A phenylalanine on a helical face of the target, an iron chaperone from Bacilli, marked the site for this nanobody binder.

Target sequence: METHQDFIDQLPTAEQQKRVHEVLTWIHSSFPNLEPVIKWNQPMFSHEDTYIIGLSTAKGHLSISPEVKALETFAGAIDQAGYSRAKGIFRIKWDEPVDYTLLEAIIQYNIDDKAGYKKFWR

Starting nanobody: QVQLVESGGALVQPGGSLRLSCAASGFTSPVGYSRWYRQAPGKEREWVAGMFSRPSRTSYEDSVKGRFTISRDDARNTVYLQMNSLKPEDTAVYYCNVLDGVFYWGQGTQVTVSS

Computed backbone of the complex, before any changes:
Amino acid sequence: METHQDFIDQLPTAEQQKRVHEVLTWIHSSFPNLEPVIKWNQPMFSHEDTYIIGLSTAKGHLSISPEVKALETFAGAIDQAGYSRAKGIFRIKWDEPVDYTLLEAIIQYNIDDKAGYKKFWR
Amino acid sequence: QVQLVESGGALVQPGGSLRLSCAASGFTSPVGYSRWYRQAPGKEREWVAGMFSRPSRTSYEDSVKGRFTISRDDARNTVYLQMNSLKPEDTAVYYCNVLDGVFYWGQGTQVTVSS
């Protein structure tokens, strides 16, 4: 799997494909300096070779993976948005609206917090 | 109770300057992620600037970079937006947003840049 579109194309339903395409497109258009990458068959964005955010999917939800530090920092805001959390992720059910204000804040936080960081993972 | 109160919005001529303030009260201990947004008539709210307090880092939307400066006075628990070289396209309601466990928003302050 080489591109974000390859990941989208293998999703089992048109609704999942549309949702994931919408979110990935919104991230890249809102943060054009992020680099789209595929690692471990998952769509991710990096900045200067460090991980910023990634997506994965399950039967019932889209999973957002912003690293543990960001999850802890935004835990209250994630809960306020109505999303459940698990180790390393929070979940957006397929029928729930995406809170783009929250997503934008998390991405900007990771860009700023990881400025000058040299490893892929924090 | 937590409150954010913006002030400093005014009518100003193009090329002018304004300093917006966001006074924060009721916060227990700031983690220090503060942001300014703006909303022009008929448009969606857009991010303008953000600031961490530890380490101190700032970031800006491209259209305001070099003209606007976000800053913070921890003793007054106040976030500022210094706006220089103002243009008519900067006309908007400006909102303060602070993360402290959850997001808090202020009521907004009107900035109008017009001859």

All structures and binding effects described here were predicted by computation, and none was measured. Residues are numbered sequentially along each chain, without an antibody numbering scheme.

In the starting model, that phenylalanine, target Phe74, lay against binder Tyr33, Leu99 and Phe103. Target Glu104 formed a salt bridge with binder Arg35 and a hydrogen bond with binder Tyr37. The nanobody's CDR2 loop met target Tyr109 and Asp112, while CDR3 ran alongside target Gly76, Ala77 and Gln80. Every swap below was made in the binder, on the current lead, meaning the best design up to that point.

## Round 1: G32T

The binder was altered by G32T, and its predicted grip on the target stayed about the same. Neither glycine nor threonine made a lasting target contact from this CDR1 position, so the added side chain apparently had little to work with. The starting design remained the current lead.

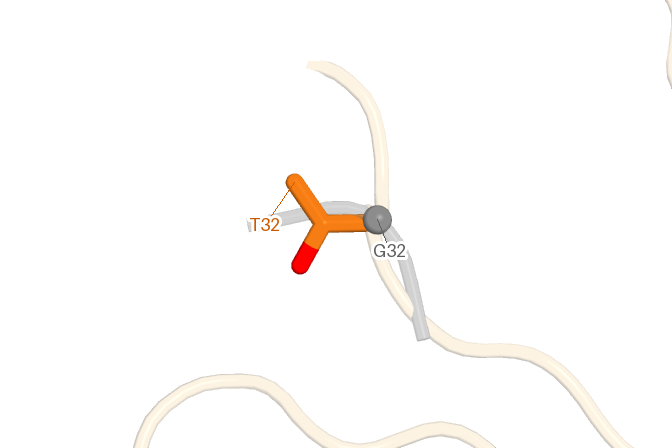
The G32T swap, with the old side chain in gray and the new in orange; target residues, blue in close-ups, are too distant to appear here. Throughout, dashed lines are the polar contacts of just the one model drawn; only those that persist from model to model count as bonds in the text.

## Round 2: S56G

If tested, S56G was expected to come out roughly level with the current lead. Binder Ser56, in CDR2, had no persistent contact to lose. The glycine variant could not be placed reliably on the target, so its contacts were unknown, and it was set aside.

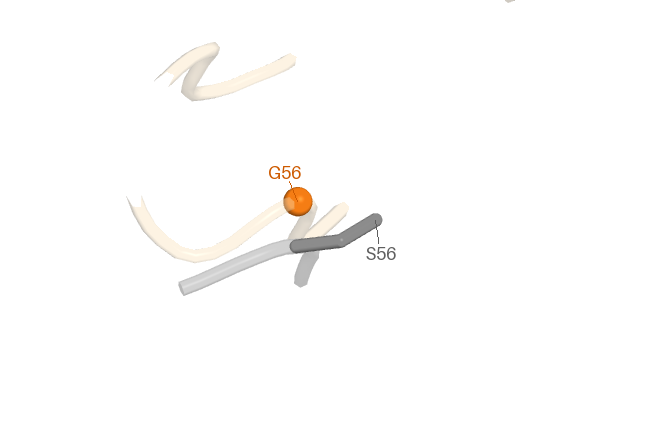
The S56G swap, with no target residue near enough to be drawn.

## Round 3: Y33A

Versus the current lead, the Y33A variant was predicted to be the weaker binder. Tyr33, in CDR1, had rested against target Phe74 and Tyr109. The variant's position was uncertain, but alanine's methyl group probably could not replace a ring lying against these aromatic neighbours. Tyrosine stayed.

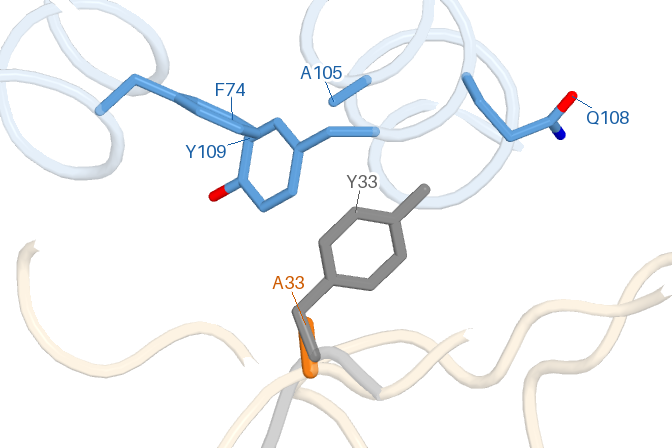
Y33A laid onto the earlier design's pose, with target Phe74, Ala105, Gln108 and Tyr109.

## Round 4: F52I and S56G

Together, F52I and S56G made the nanobody bind far better in the prediction. In CDR2, Phe52 had touched target Tyr109 and Asp112; Ile52 kept both and also reached Asp113. Binder position 56 still made no lasting contact, but neighbouring Arg57 gained a hydrogen bond to the backbone of target Ala115.

A smaller branched side chain and a flexible glycine may have let the loop settle more closely. S56G alone had changed little, but F52I was not tried alone, so the gain belongs to the pair. This variant became the current lead.

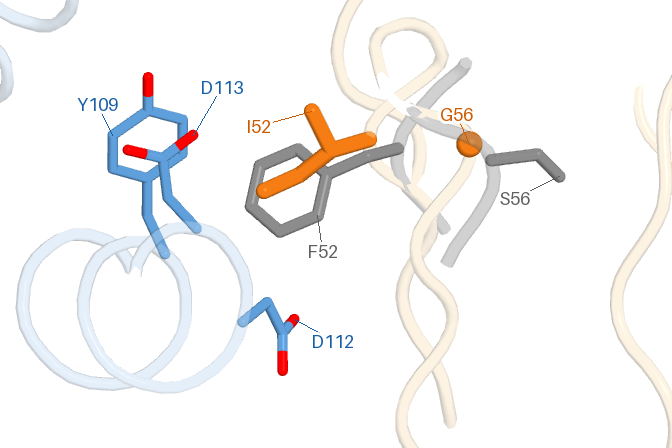
F52I and S56G, with target Tyr109, Asp112 and Asp113.

## Round 5: R57E

With R57E in the binder, the complex was predicted to be far less stable. Arg57 had hydrogen-bonded to the backbone of target Asp112 and Ala115 and leaned against Ala115, whereas glutamate only grazed them. A carboxylate cannot donate hydrogen bonds to backbone carbonyls, and it may also have been repelled by target Asp112 and Asp113. The swap was dropped.

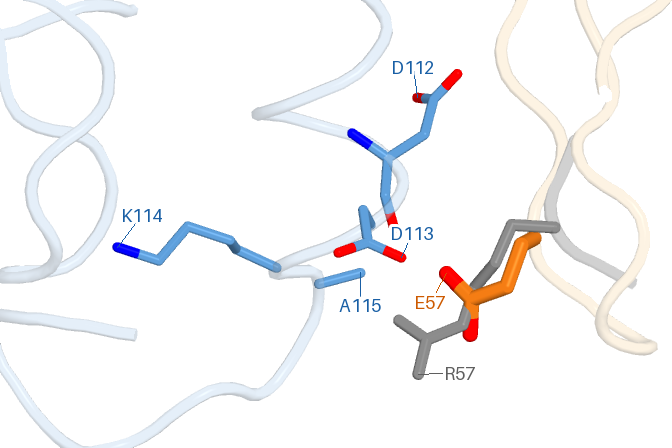
R57E, with target Asp112, Asp113, Lys114 and Ala115.

## Round 6: S59N and L99F

After S59N and L99F, the computed affinity was far lower. Ser59 in CDR2 had hydrogen-bonded to target Gln108 and Asp112, and Leu99 in CDR3 had sat against target Thr73 and Phe74. Both replacements were bulkier and may have crowded a close fit, but no dependable arrangement emerged and their effects could not be separated. Neither was kept.

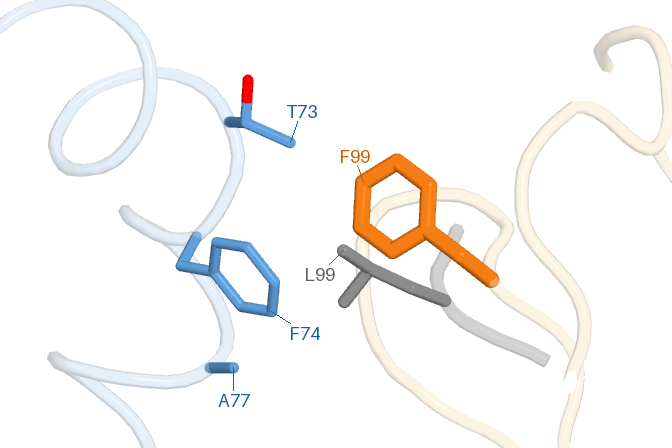
L99F laid onto the earlier design's pose, with target Thr73, Phe74 and Ala77.

## Round 7: R57L and V102T

The binder was altered by R57L and V102T, which greatly loosened its modelled grip. Leucine's side chain could not supply Arg57's hydrogen bonds to the target backbone. Threonine put a hydroxyl where Val102, in CDR3, had offered a nonpolar surface to target Gly76 and Gln80. Either could have mattered, and the variant's placement was unresolved. Both were discarded.

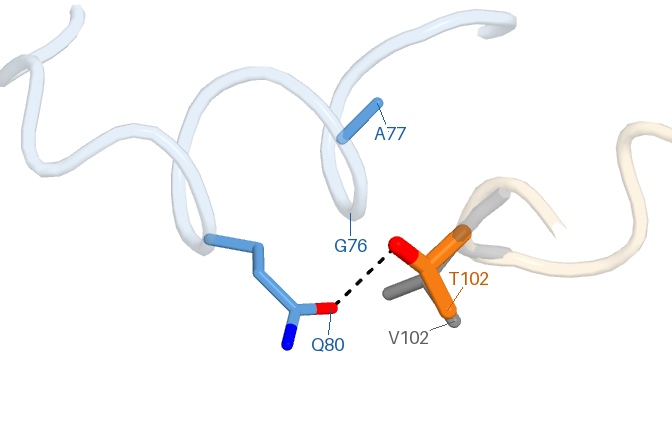
V102T, with target Gly76, Ala77 and Gln80.

## Round 8: G101A

Put to a test, G101A was expected to fall behind the current lead. Gly101 in CDR3 had formed a backbone-to-backbone hydrogen bond with target Ala77. Alanine kept it and also bonded to target Gly76, so the contacts did not explain the loss. The loop may prefer a backbone shape that glycine adopts more easily. Glycine was retained.

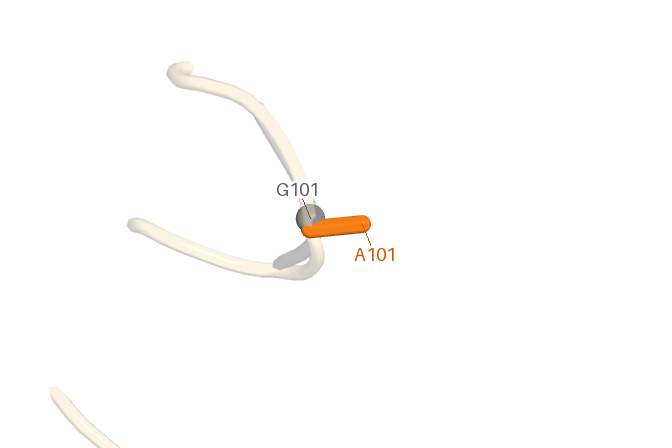
The G101A swap, with no target residue close enough to be drawn.

## Round 9: S53G

Versus the current lead, the S53G variant was predicted to be a much weaker binder. Neither residue at this CDR2 position contacted the target consistently, yet binder Ile52 lost its contact with target Asp113. Serine may have helped hold the loop in shape, with glycine allowing too much movement here. The swap was rejected.

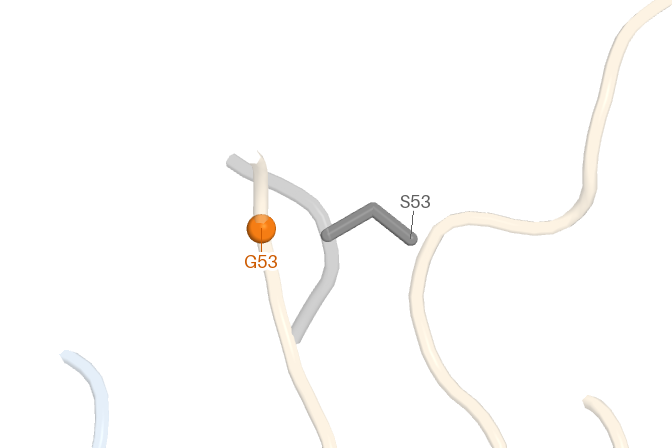
The S53G swap, with no target residue within drawing range.

## Round 10: G32T

Tried again on the current lead, G32T made no appreciable difference to predicted binding. Binder Thr32 now brushed target Thr73, where glycine had made no regular contact. So light a touch apparently added little, and the lead was unchanged.

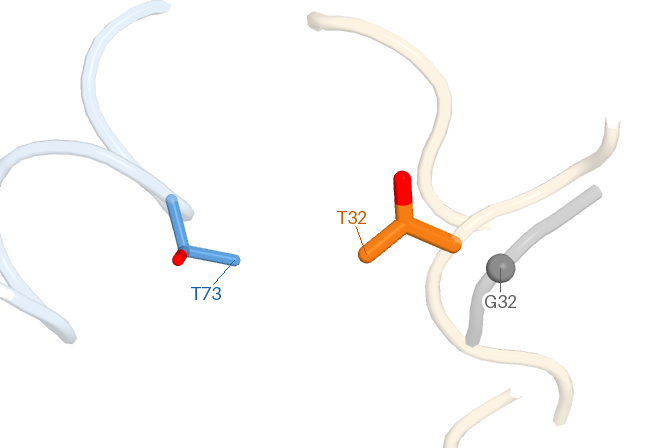
G32T, with target Thr73.

## Round 11: D100Y

Once the binder acquired D100Y, the modelled complex was more stable. Neither aspartate nor tyrosine at this CDR3 position held a contact with the target, so direct interactions did not account for the gain. Removing a negative charge from a binder facing an acidic site may have helped, as may a change in the loop's preferred shape. The variant became the current lead, carrying F52I and S56G with it.

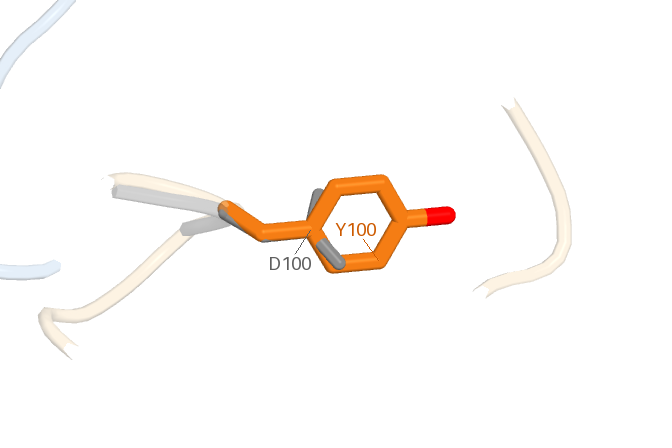
The D100Y swap, with no target residue near enough to be shown.

## Round 12: Y33R and F103Q

After Y33R and F103Q, the predicted affinity was far lower. Binder Tyr33 had touched target Phe74 and Tyr109 and hydrogen-bonded to the Tyr109 backbone. Phe103, in CDR3, had nestled among target Phe74, Ala77, Leu102 and Ala105. The variant found no convincing position, plausibly because charged and polar side chains suited this nonpolar patch poorly. Neither swap could be singled out, and both were dropped.

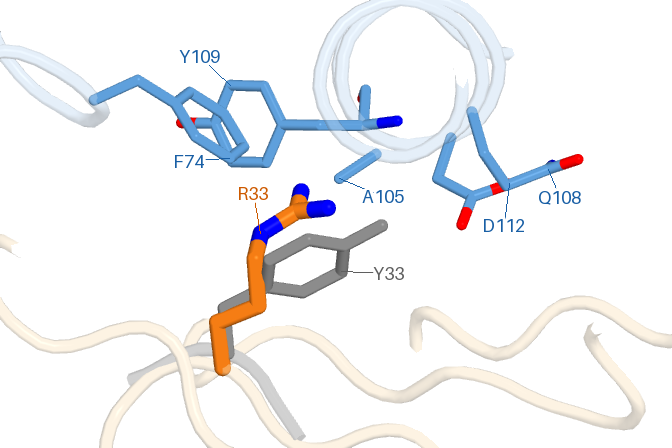
Y33R laid onto the earlier design's pose, with target Phe74, Ala105, Gln108, Tyr109 and Asp112.

## Round 13: F103I

Altering the binder by F103I sharply loosened its computed grip. Of the target patch that Phe103 had covered, isoleucine reached only Ala77, losing Phe74, Leu102 and Ala105. A new hydrogen bond from binder Tyr33 to target Asp112 did not make up for it. Hydrophobicity alone seemed insufficient without the ring's reach and flat face, and phenylalanine stayed.

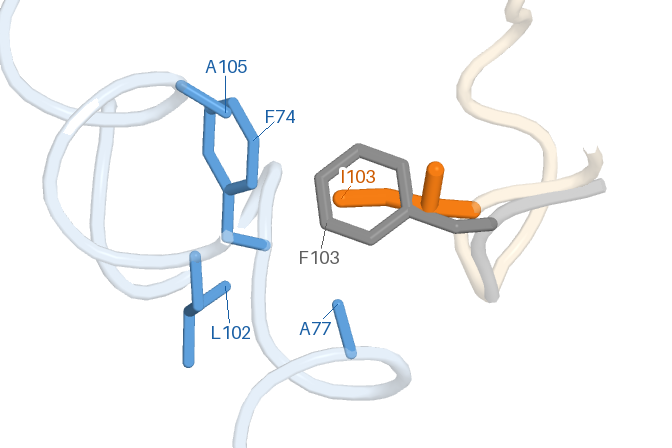
F103I, with target Phe74, Ala77, Leu102 and Ala105.

## Round 14: R35N

If tested, R35N was expected to finish far behind the current lead. Arg35, in CDR1, had formed the salt bridge with target Glu104 and lain against target Ala105. Asparagine is short and neutral, so losing that charge pair was a likely cause, although the variant's binding geometry was uncertain. It was not carried forward.

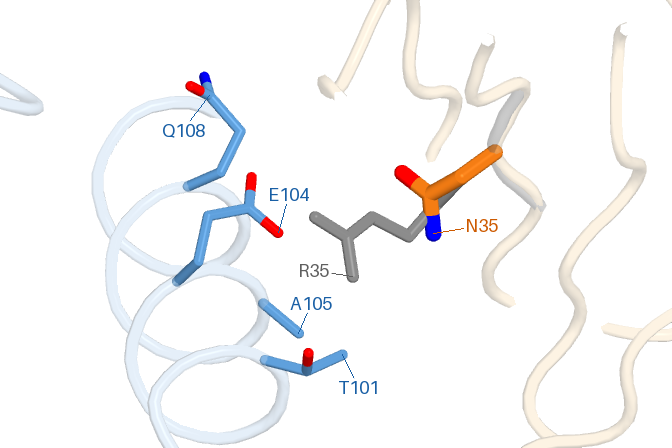
R35N laid onto the earlier design's pose, with target Thr101, Glu104, Ala105 and Gln108.

## Round 15: Y33W and R35N

Versus the current lead, the variant with Y33W and R35N was predicted to bind far more weakly. It gave up the arginine paired with target Glu104 and enlarged the ring that had met target Phe74 and Tyr109. No trustworthy placement emerged. Because R35N alone had already been very costly, this said little about tryptophan. Both swaps were left out.

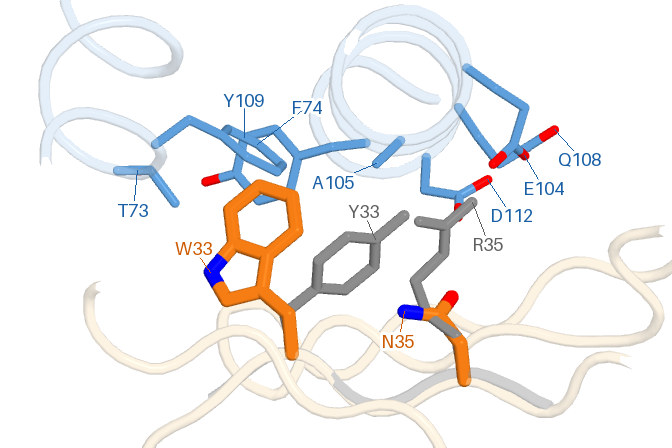
Y33W and R35N laid onto the earlier design's pose, with target residues including Phe74, Glu104, Ala105 and Tyr109.

## Round 16: Y33F and G101V

Combining Y33F and G101V made predicted binding far worse. Binder Phe33 still met target Phe74 and Tyr109 and added Ala105, but lacked the hydroxyl that had bonded to the Tyr109 backbone. Binder Val101 kept the backbone hydrogen bond to target Ala77. The missing hydroxyl, strain from replacing glycine (as G101A had suggested), or both could have been responsible. The lead stood.

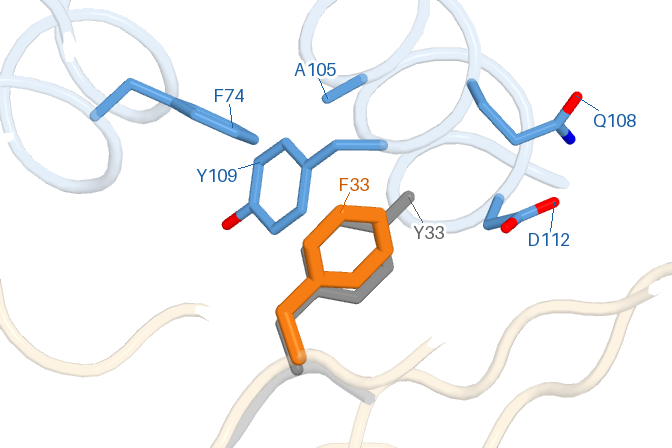
Y33F, with target Phe74, Ala105, Gln108, Tyr109 and Asp112.

## Round 17: L99F and F103L

With L99F and F103L in the binder, the complex was expected to be much less stable. The swaps exchanged the CDR3 side chains around target Phe74, where Leu99 had also met target Thr73, and Phe103 target Ala77, Leu102 and Ala105. The variant could not be positioned with confidence. As the loop's composition was unchanged, the location of each shape seemed to matter. Neither swap was adopted.

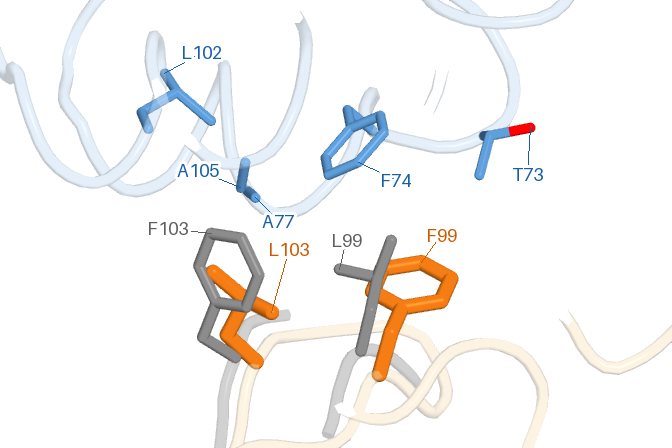
L99F and F103L laid onto the earlier design's pose, with target Thr73, Phe74, Ala77, Leu102 and Ala105.

## Round 18: V102E

After V102E, the modelled affinity was far lower. Binder Val102 had rested against target Gly76 and Gln80. Glutamate stayed against Gln80 and hydrogen-bonded to it, but lost Gly76. The new bond probably did not repay the lost fit and the cost of drawing a charge partly out of water. Valine was kept.

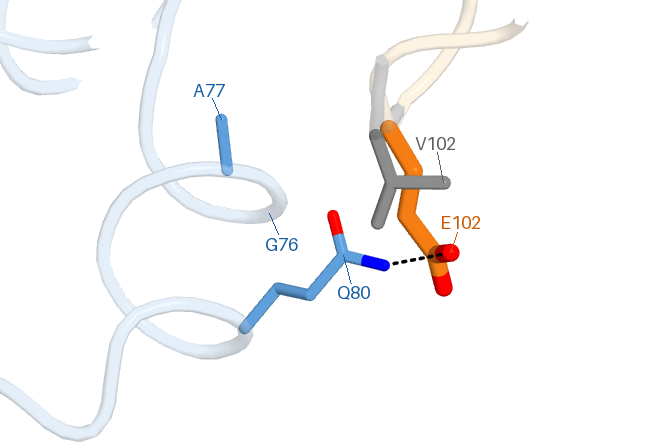
V102E, with target Gly76, Ala77 and Gln80.

## Round 19: R35M

The binder was altered by R35M, and its predicted grip became much looser. Methionine could mimic the nonpolar stem of Arg35, which had touched target Ala105, but could not form a salt bridge with target Glu104. The variant's position was again unclear. Together with R35N, this pointed to a need for arginine's charged tip, and the swap was dropped.

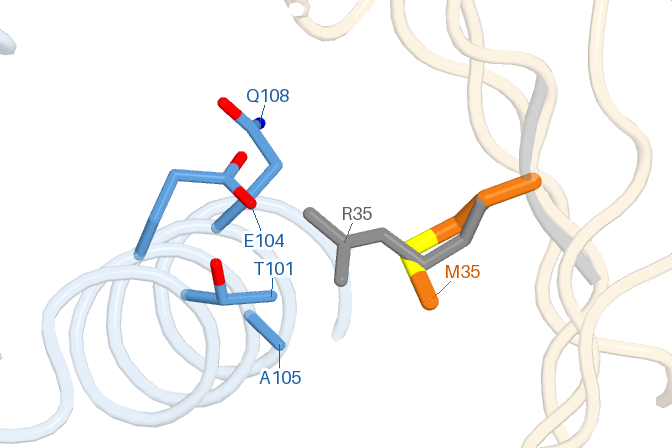
R35M laid onto the earlier design's pose, with target Thr101, Glu104, Ala105 and Gln108.

## The final design

The best design overall was the lead from round 11, carrying F52I, S56G and D100Y. It was predicted to bind far better than the starting nanobody, with moderate confidence in the modelled interface.

Final nanobody: QVQLVESGGALVQPGGSLRLSCAASGFTSPVGYSRWYRQAPGKEREWVAGMISRPGRTSYEDSVKGRFTISRDDARNTVYLQMNSLKPEDTAVYYCNVLYGVFYWGQGTQVTVSS

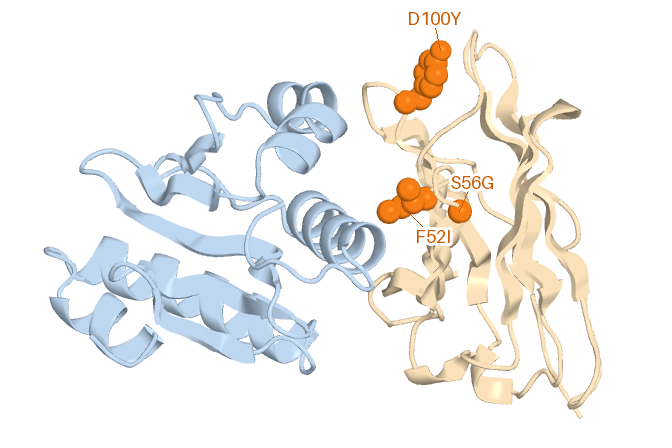
The whole final complex, with the target in pale blue, the binder in pale orange and the side chains changed by F52I, S56G and D100Y as orange spheres.

## What this target wants from a binder

The predictions favored closely fitted nonpolar side chains around target Phe74: binder Phe103, Leu99 and an aromatic residue at position 33, where tyrosine also bonded to the target backbone. Target Glu104 was best served by binder Arg35, with framework Tyr37 and Trp47 alongside, though those two were never varied.

In CDR2, the favored arrangement combined Ile52 with Gly56, kept Ser53, and used Arg57 and Ser59 to hydrogen-bond to the target's Ala115 backbone and Asp112, respectively. In CDR3, it kept Gly101 and nonpolar Val102 along target Gly76, Ala77 and Gln80, and preferred tyrosine to aspartate at binder position 100 despite the lack of a steady contact.

The predictions argued against removing the rings at binder positions 33 and 103, neutralizing Arg35, or placing glutamate at 57 or 102. They also disfavored introducing glycine at binder position 53 or replacing it at 101, which suggests that loop shape mattered alongside the contacts themselves.